Side-chain choices in a minibinder against a DUSAM domain

The site on this bacterial DUSAM domain-containing protein poses a problem of mixed chemistry. Its helices display aromatic and aliphatic side chains among histidines, arginines and carboxylates, so a binder has to cover nonpolar surface while leaving the polar groups with partners or access to water. The binder here has 63 residues and meets the site with two helices.

Target sequence: MNEQHDWDKVREWEKRLDQDQVLAPDVTDLIRRVARDVAIPEEEAQRAVGTPIAATMLLREMSRRIREGSRRLMRAISEANRRKEAGDAAGARKILEEVLAAEIVPLYRQHVEAELSYLE

Starting binder: SKEELLRQVRLEFRRKAMALLAELEKVDKAGTEDAPDKEGAILSKLAAASEEYDKLIAEVEAL

Co-folded model of the target and the binder:
């Protein structure tokens, strides 16, 4: 209930940075952790936390990767399940392989790989 | 068996992900002013489910 995921914190800080540009160490640590989660290079994250505008742009990009990746993952799971239930395992595999070829976020790649292994 | 437990964990995550997608589609269709906040809550639930999934997979693999 009170435990908040790092990705939720990023979304909340994205809203706040346009109003208050104080970057405390816990905020910069959060940005660096989430940057790793969404495959943003460490050097890019370090540069971004140096100015309010760059930090805001990085938070927006991280939020975009999370939002779009989550939508893509949920849709892929749902569609692959539909194809598998219809007896089209090859179609289900193709859907998941196409997502994996484009996805860069490690957590989403991991789930797609697990779904692929499950189809066998 | 270990394989059956892994199958159950994966099926549970799949069920949750499909339910969250259904909620998200309702939010998109309704298009209310608070849609971004509702989307955020749904994505938070997916992230939490993913973390629970990873934990359960690791626990089953250790058996």

All structures and binding outcomes below are computed predictions, and none has been measured. Each mutant is made from, and compared with, the best design so far, called the reference.

In the starting binder, Met18 on helix 1 rests against target Ser78 and Asn81, while Ser50 on helix 2 touches target Leu107 and hydrogen-bonds to His111. How does a mutant with M18I and S50P compare? It probably underperforms the reference. Ile18 only grazes the target, and Pro50 contacts target Leu107, Gln110 and His111 without the hydrogen bond. Proline may also strain the helix, though either mutation could be responsible.

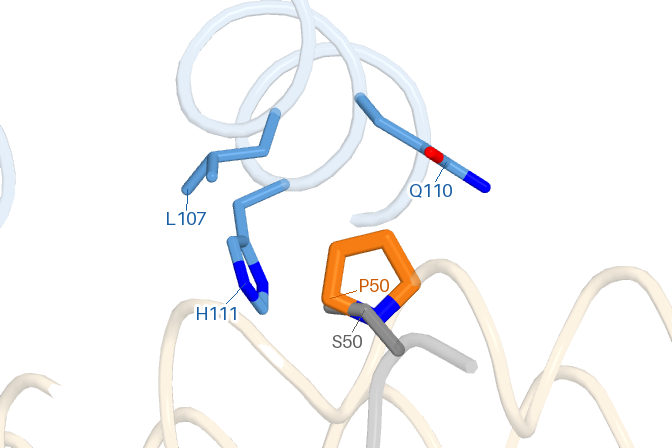
S50P beside target Leu107, Gln110 and His111, with the old side chain gray, the new one orange and target residues blue. These views use one predicted model apiece and draw its polar contacts as dashes; some don't hold up in repeat predictions, and the text doesn't count them.

Binder Arg14 forms a salt bridge with target Glu115 and lies against Ile77, Asn81 and Tyr118. Gain, loss or no change from R14F? A large predicted loss. The mutant cannot be placed reliably on the target, so its contacts are unknown. A rigid, uncharged ring presumably cannot replace arginine's combination of reach and positive charge.

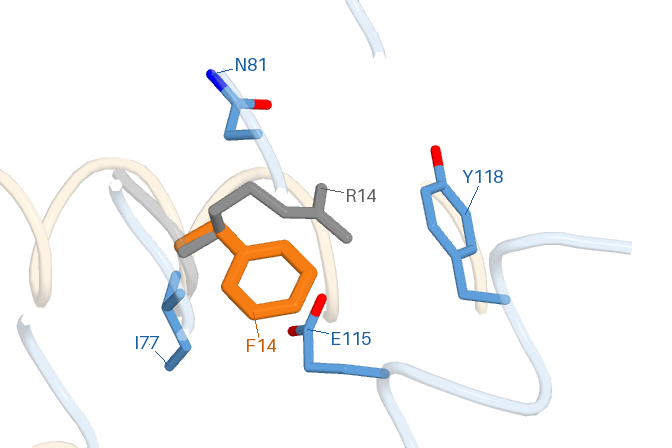
R14F overlaid on the reference pose, with target Ile77, Asn81, Glu115 and Tyr118.

Binder Ala17 puts its methyl group against target Ile77. Is A17W deleterious to binding? Yes, it is predicted to be. Trp17 contacts target Leu73 and Leu107 instead, and hydrogen-bonds to His111. Despite these contacts, accommodating so large a ring may disturb the seating of helix 1.

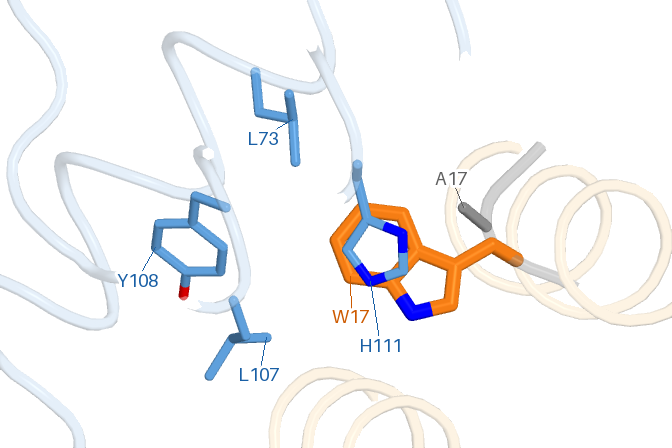
A17W with target Leu73, Leu107, Tyr108 and His111.

Binder Phe13 leans on target Ile77 and His111. What is the binding outcome of F13H? Predicted binding is essentially unchanged, and the reference stays. His13 still touches target His111 and hydrogen-bonds to Gln110, but leaves Ile77. The polar contact may make up for the lost nonpolar one.

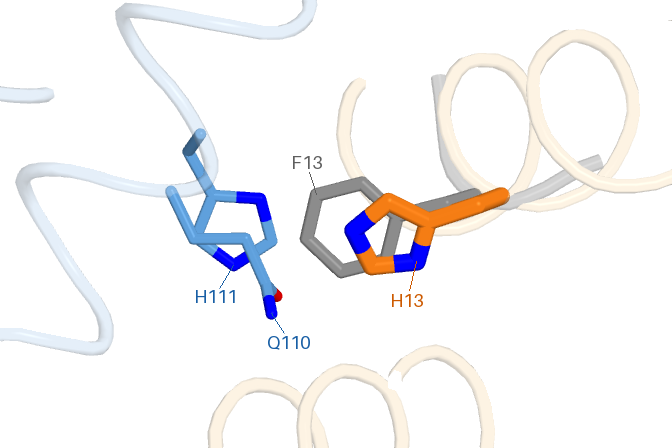
F13H with target Gln110 and His111.

Along the helix from Phe13 and its target partners Ile77 and His111, binder Leu20 just brushes target Met74. How do F13W and L20M together affect the binder? The mutant probably falls short of the reference. Trp13 only skims target Gln110, His111 and Ala114, and Met20 finds no lasting contact. The indole may fit poorly, but its effect is not isolated.

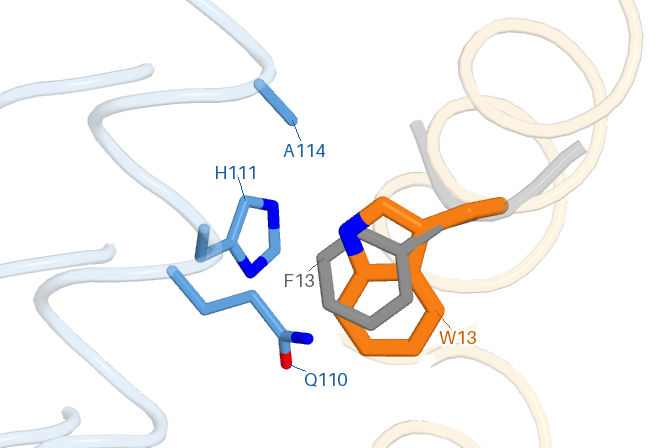
F13W with target Gln110, His111 and Ala114.

Gain, loss or no change from A17F, which replaces the binder's alanine against target Ile77? A loss is predicted. Phe17 keeps the same partner, so the contacts do not explain the result. As with tryptophan, excess bulk is a reasonable suspicion.

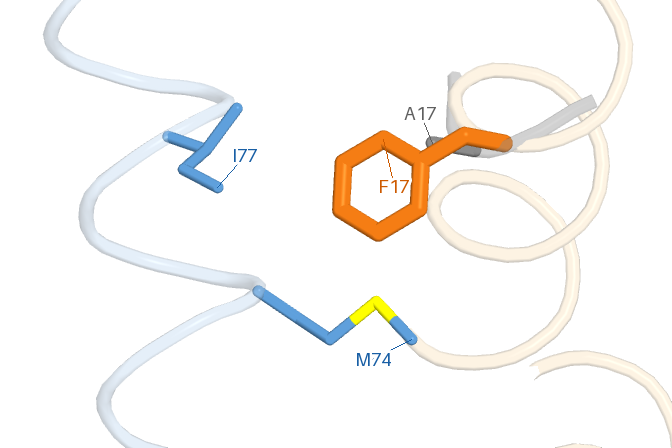
A17F with target Met74 and Ile77.

Binder Met18 touches target Ser78 and Asn81, and binder Asp54 on helix 2 hydrogen-bonds to target Gln110. Is combining M18Y with D54S deleterious? Yes, binding is expected to weaken. Tyr18 contacts target Ile77 and hydrogen-bonds to Asn81, while Ser54 retains a bond to target Gln110. Nothing here clearly accounts for the decline or assigns it to one mutation.

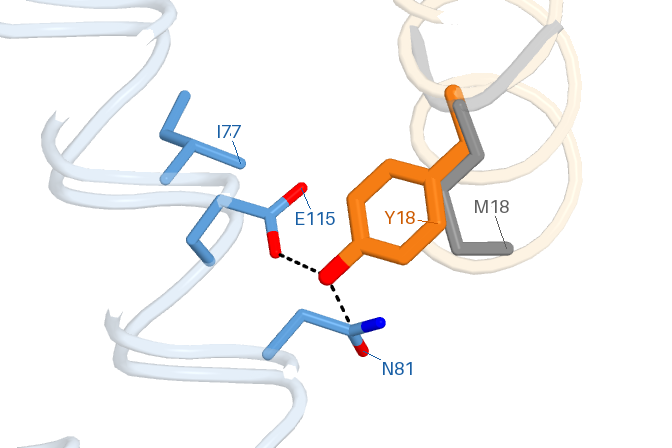
M18Y with target Ile77, Asn81 and Glu115.

What happens to binding when A17D replaces the binder methyl group that meets target Ile77? Predicted binding is impaired. No dependable bound arrangement emerges, but a likely cost is stripping water from a carboxylate next to a nonpolar side chain. Aspartate also favors helices less than alanine does.

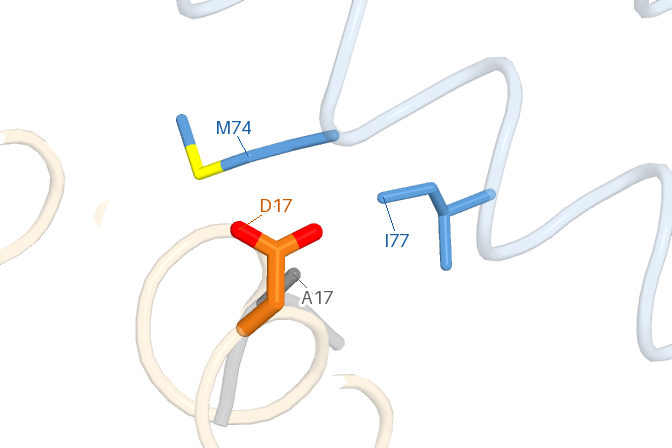
A17D overlaid on the reference pose, with target Met74 and Ile77.

Binder Arg10 on helix 1 lightly touches target Ala114, Glu115 and Ser117, while binder Ala17 sits on target Ile77. How does a mutant with R10N and A17Y fare? It probably underperforms the reference. Asn10 holds no consistent contact, and Tyr17 reaches target His111 and Ala114 and hydrogen-bonds to the side chain and backbone of Glu115. The result fits a dislike of large rings at position 17, although R10N may contribute.

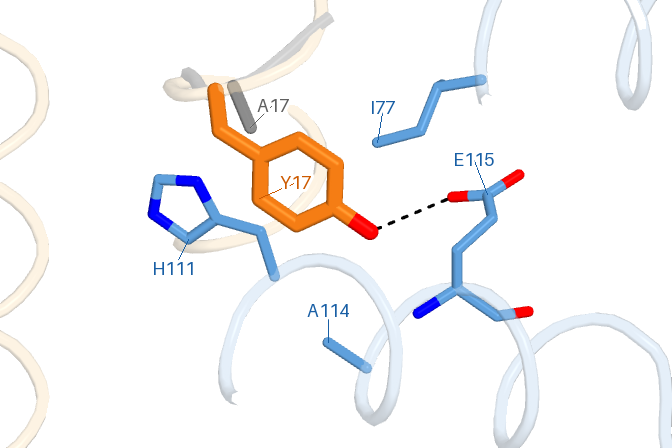
A17Y with target Ile77, His111, Ala114 and Glu115.

Binder Arg10 skims target Ala114, Glu115 and Ser117, and binder Ser50 touches target Leu107 and bonds to His111. Gain, loss or no change from R10L with S50Y? No appreciable change is predicted, and neither is kept. Leu10 rests on target Ala114. Tyr50 preserves serine's contacts, adding target Tyr108 and a backbone hydrogen bond with Gln110. Position 50 seems to have room for a ring, but added contacts need not bring added benefit.

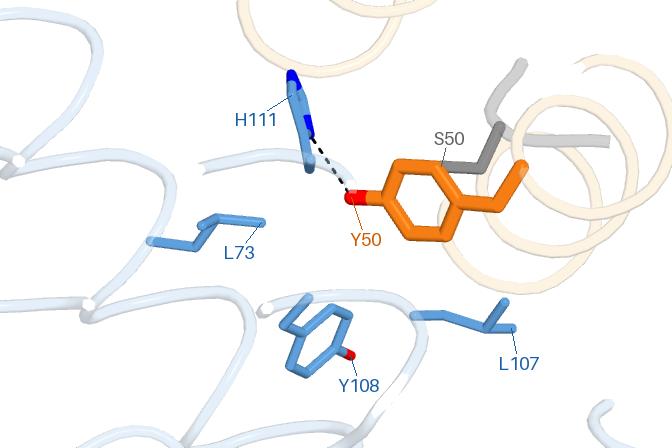
S50Y with target Leu73, Leu107, Tyr108 and His111.

The ring of binder Phe13 lies against target Ile77 and His111. Is F13Y deleterious? No, it is predicted to be advantageous, and this mutant becomes the reference. Tyr13 lies against target Gln110 and Ala114, while binder Leu21 loses contact with target Met74. The hydroxyl may suit the more polar surroundings of Gln110, though the contacts offer no firm explanation.

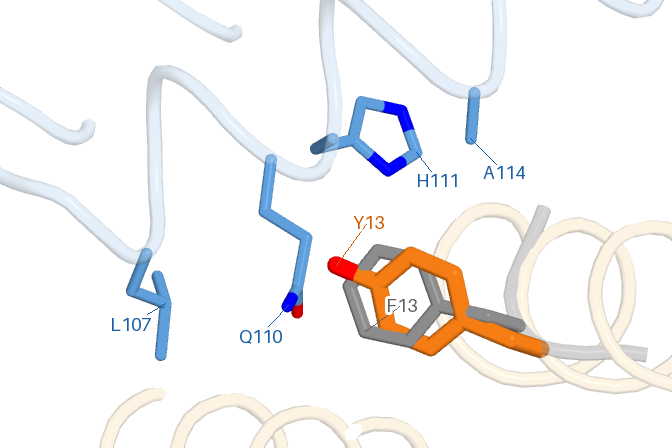
F13Y with target Leu107, Gln110, His111 and Ala114.

In this reference, binder Ala47 on helix 2 touches target Trp7. Gain, loss or no change from A47K? A predicted gain, and it is carried forward with F13Y. Lys47 extends along target His5, Trp7 and Leu107 and forms a salt bridge with target Asp37. Lysine likely suits this spot because its methylene groups cover nonpolar surface while its charged tip reaches a carboxylate that alanine cannot.

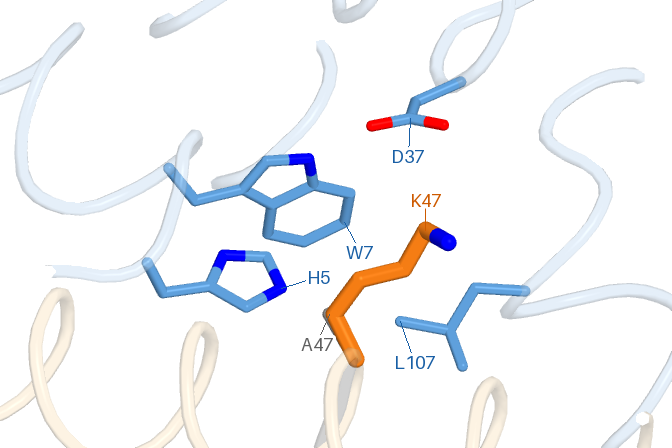
A47K with target His5, Trp7, Asp37 and Leu107.

Binder Ala41 on helix 2 makes only glancing contact with target Asp8 and Arg11. What is the binding outcome of A41L? Computed binding is about the same, so alanine stays. Leu41 is just as loosely engaged, suggesting a peripheral position. Elsewhere, binder Ser44 loses a hydrogen bond to the target Asp8 backbone, and binder Glu51 no longer sits near the like charge of target Asp37. These changes may cancel.

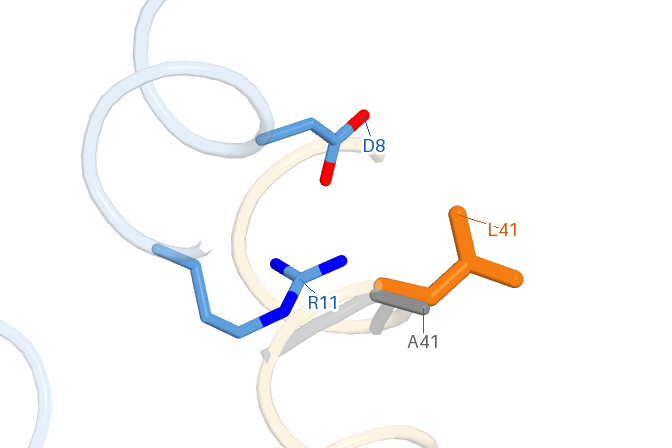
A41L with target Asp8 and Arg11.

On helix 2, binder Leu43 contacts target Trp7, Ile66 and Ser70, while binder Ala48 scarcely reaches target His5. How do L43A and A48Q together affect the binder? The mutant probably outperforms the reference, and takes its place. Ala43 retains only target Trp7, and Gln48 settles against target His5. On helix 1, Tyr13 shifts its hydrogen bond from target Gln110 to His111, and binder Leu21 regains target Met74. A smaller residue at 43 may let the helices seat differently, but the credit cannot be divided between the mutations.

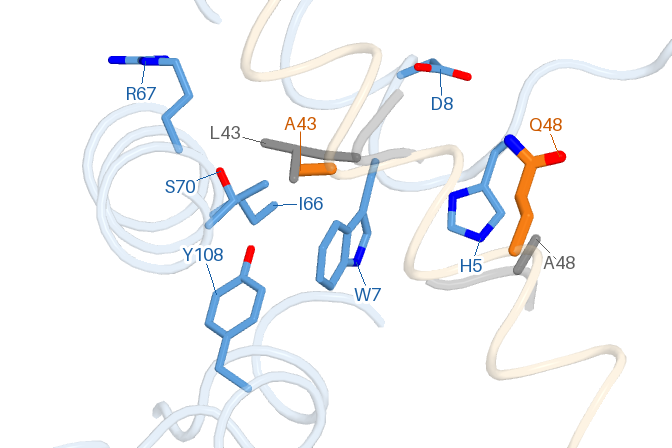
L43A and A48Q with target His5, Trp7, Asp8, Ile66, Arg67, Ser70 and Tyr108.

Binder Met18 now rests on target Ile77. Is M18L deleterious? No, it is predicted to be neutral, and methionine stays. Leu18 only brushes target Ile77 and Glu115, which suggests that close packing here contributes little in this reference.

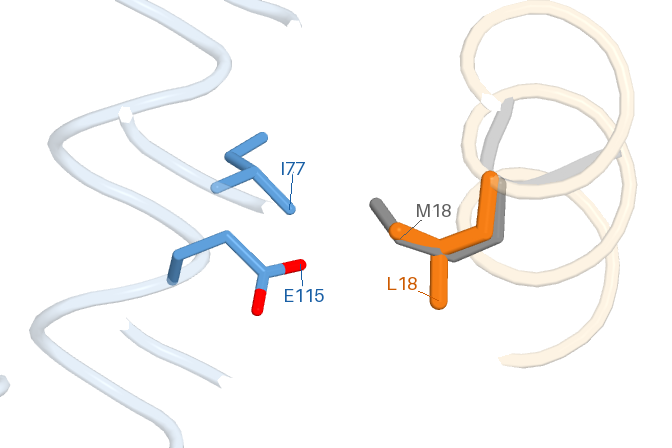
M18L with target Ile77 and Glu115.

Binder Ala17 now grazes target His111, and binder Leu24, farther along helix 1, covers target Ser70 and Met74. What follows from A17T with L24Q? Modelled binding is roughly unchanged, and neither is adopted. Thr17 hydrogen-bonds to target His111 and Gln24 contacts target Arg71 and Met74, but binder Arg14 loses its salt bridge to target Glu115. Gains and losses may balance, with the compact threonine apparently tolerated in this pairing.

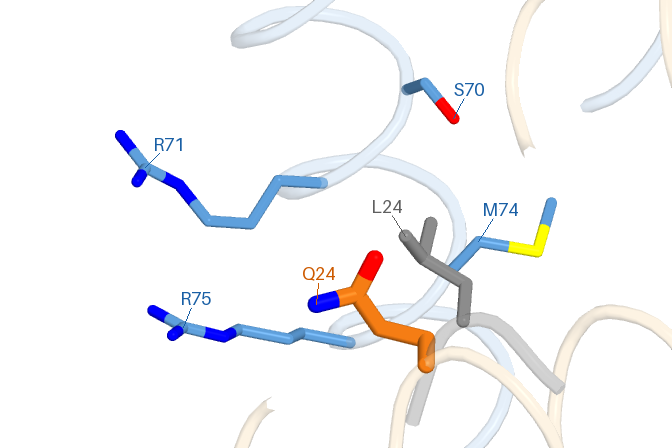
L24Q with target Ser70, Arg71, Met74 and Arg75.

Binder Glu25 on helix 1 lies against target Met74 and hydrogen-bonds to Ser78. How does the E25D mutant compare? It probably underperforms the reference. Asp25 keeps target Met74 but loses the bond to Ser78, and a new bond from binder Asp54 to target Gln110 apparently fails to compensate. Since the charge is the same, shorter reach is the likely cause.

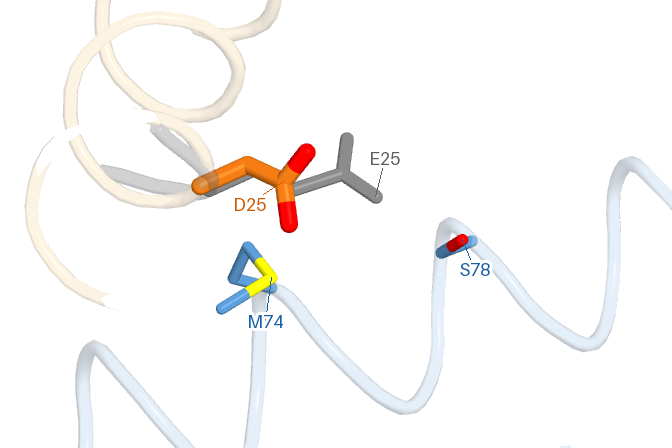
E25D with target Met74 and Ser78.

Binder Tyr13 touches and hydrogen-bonds to target His111, while binder Ala41 skims target Asp8 and Arg11. Gain, loss or no change from Y13N with A41W? No clear change is predicted, so the reference stands. Asn13 has no persistent partner, Trp41 remains at the margin, and binder Leu46 loses target Leu107 and His111. The contacts do not explain why this costs so little. Tyrosine may be dispensable in this background, or tryptophan may offset its removal.

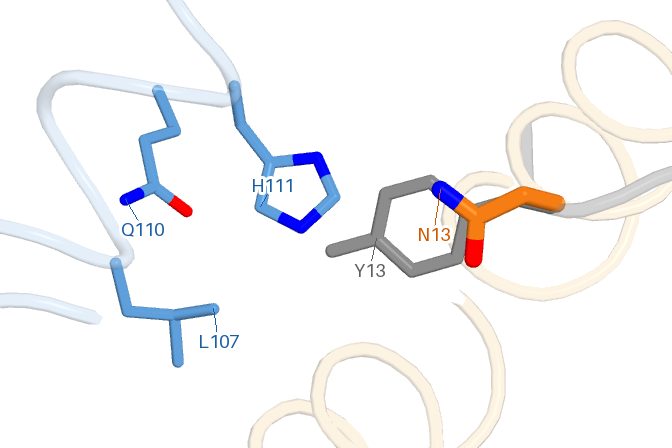
Y13N with target Leu107, Gln110 and His111.

The best design overall carries F13Y, L43A, A47K and A48Q. It is predicted to bind far better than the starting binder, and its interface is modelled with confidence.

Final binder: SKEELLRQVRLEYRRKAMALLAELEKVDKAGTEDAPDKEGAIASKLKQASEEYDKLIAEVEAL

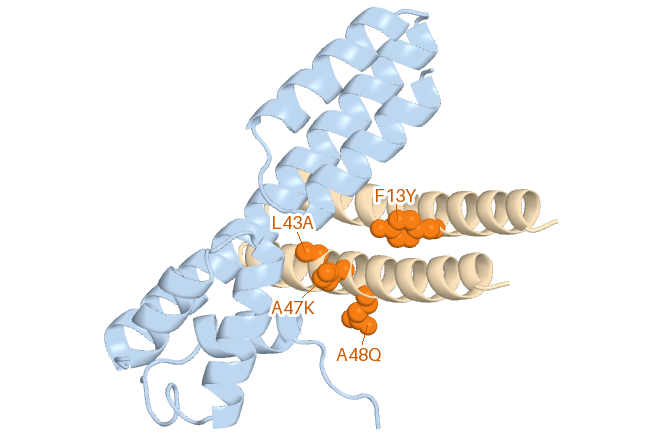
The whole final complex, with the target pale blue, the binder pale orange and side chains that differ from the start as orange spheres.

Against this target, the predictions favor long charged side chains that both pack and reach a polar partner. The clearest cases are binder Arg14 at target Glu115 and Tyr118, binder Lys47 at target Trp7 and Asp37, and binder Glu25 at target Met74 and Ser78. They also favor a small Ala43 paired with Gln48, facing target Trp7 and His5. Tyrosine is preferred to phenylalanine at binder position 13, though it may not be essential.

The rest of the modelled interface is less tested. Binder Leu21 and Leu24 cover target Met74, and binder Leu46 covers target Leu107 and His111. Binder Asp28 pairs with target Arg75, and binder Asp37 with target Arg11 and Lys15, while binder Ser44 and Glu51 hydrogen-bond to target Asp8 and His5, respectively.

The predictions argue against aromatic rings or aspartate at binder position 17, phenylalanine in place of Arg14, and a shorter acid at 25. Proline at 50 and tryptophan at 13 are suspect, although each appears only alongside another mutation. Position 18 tolerates leucine, and extra bulk at 41 brings no evident predicted benefit.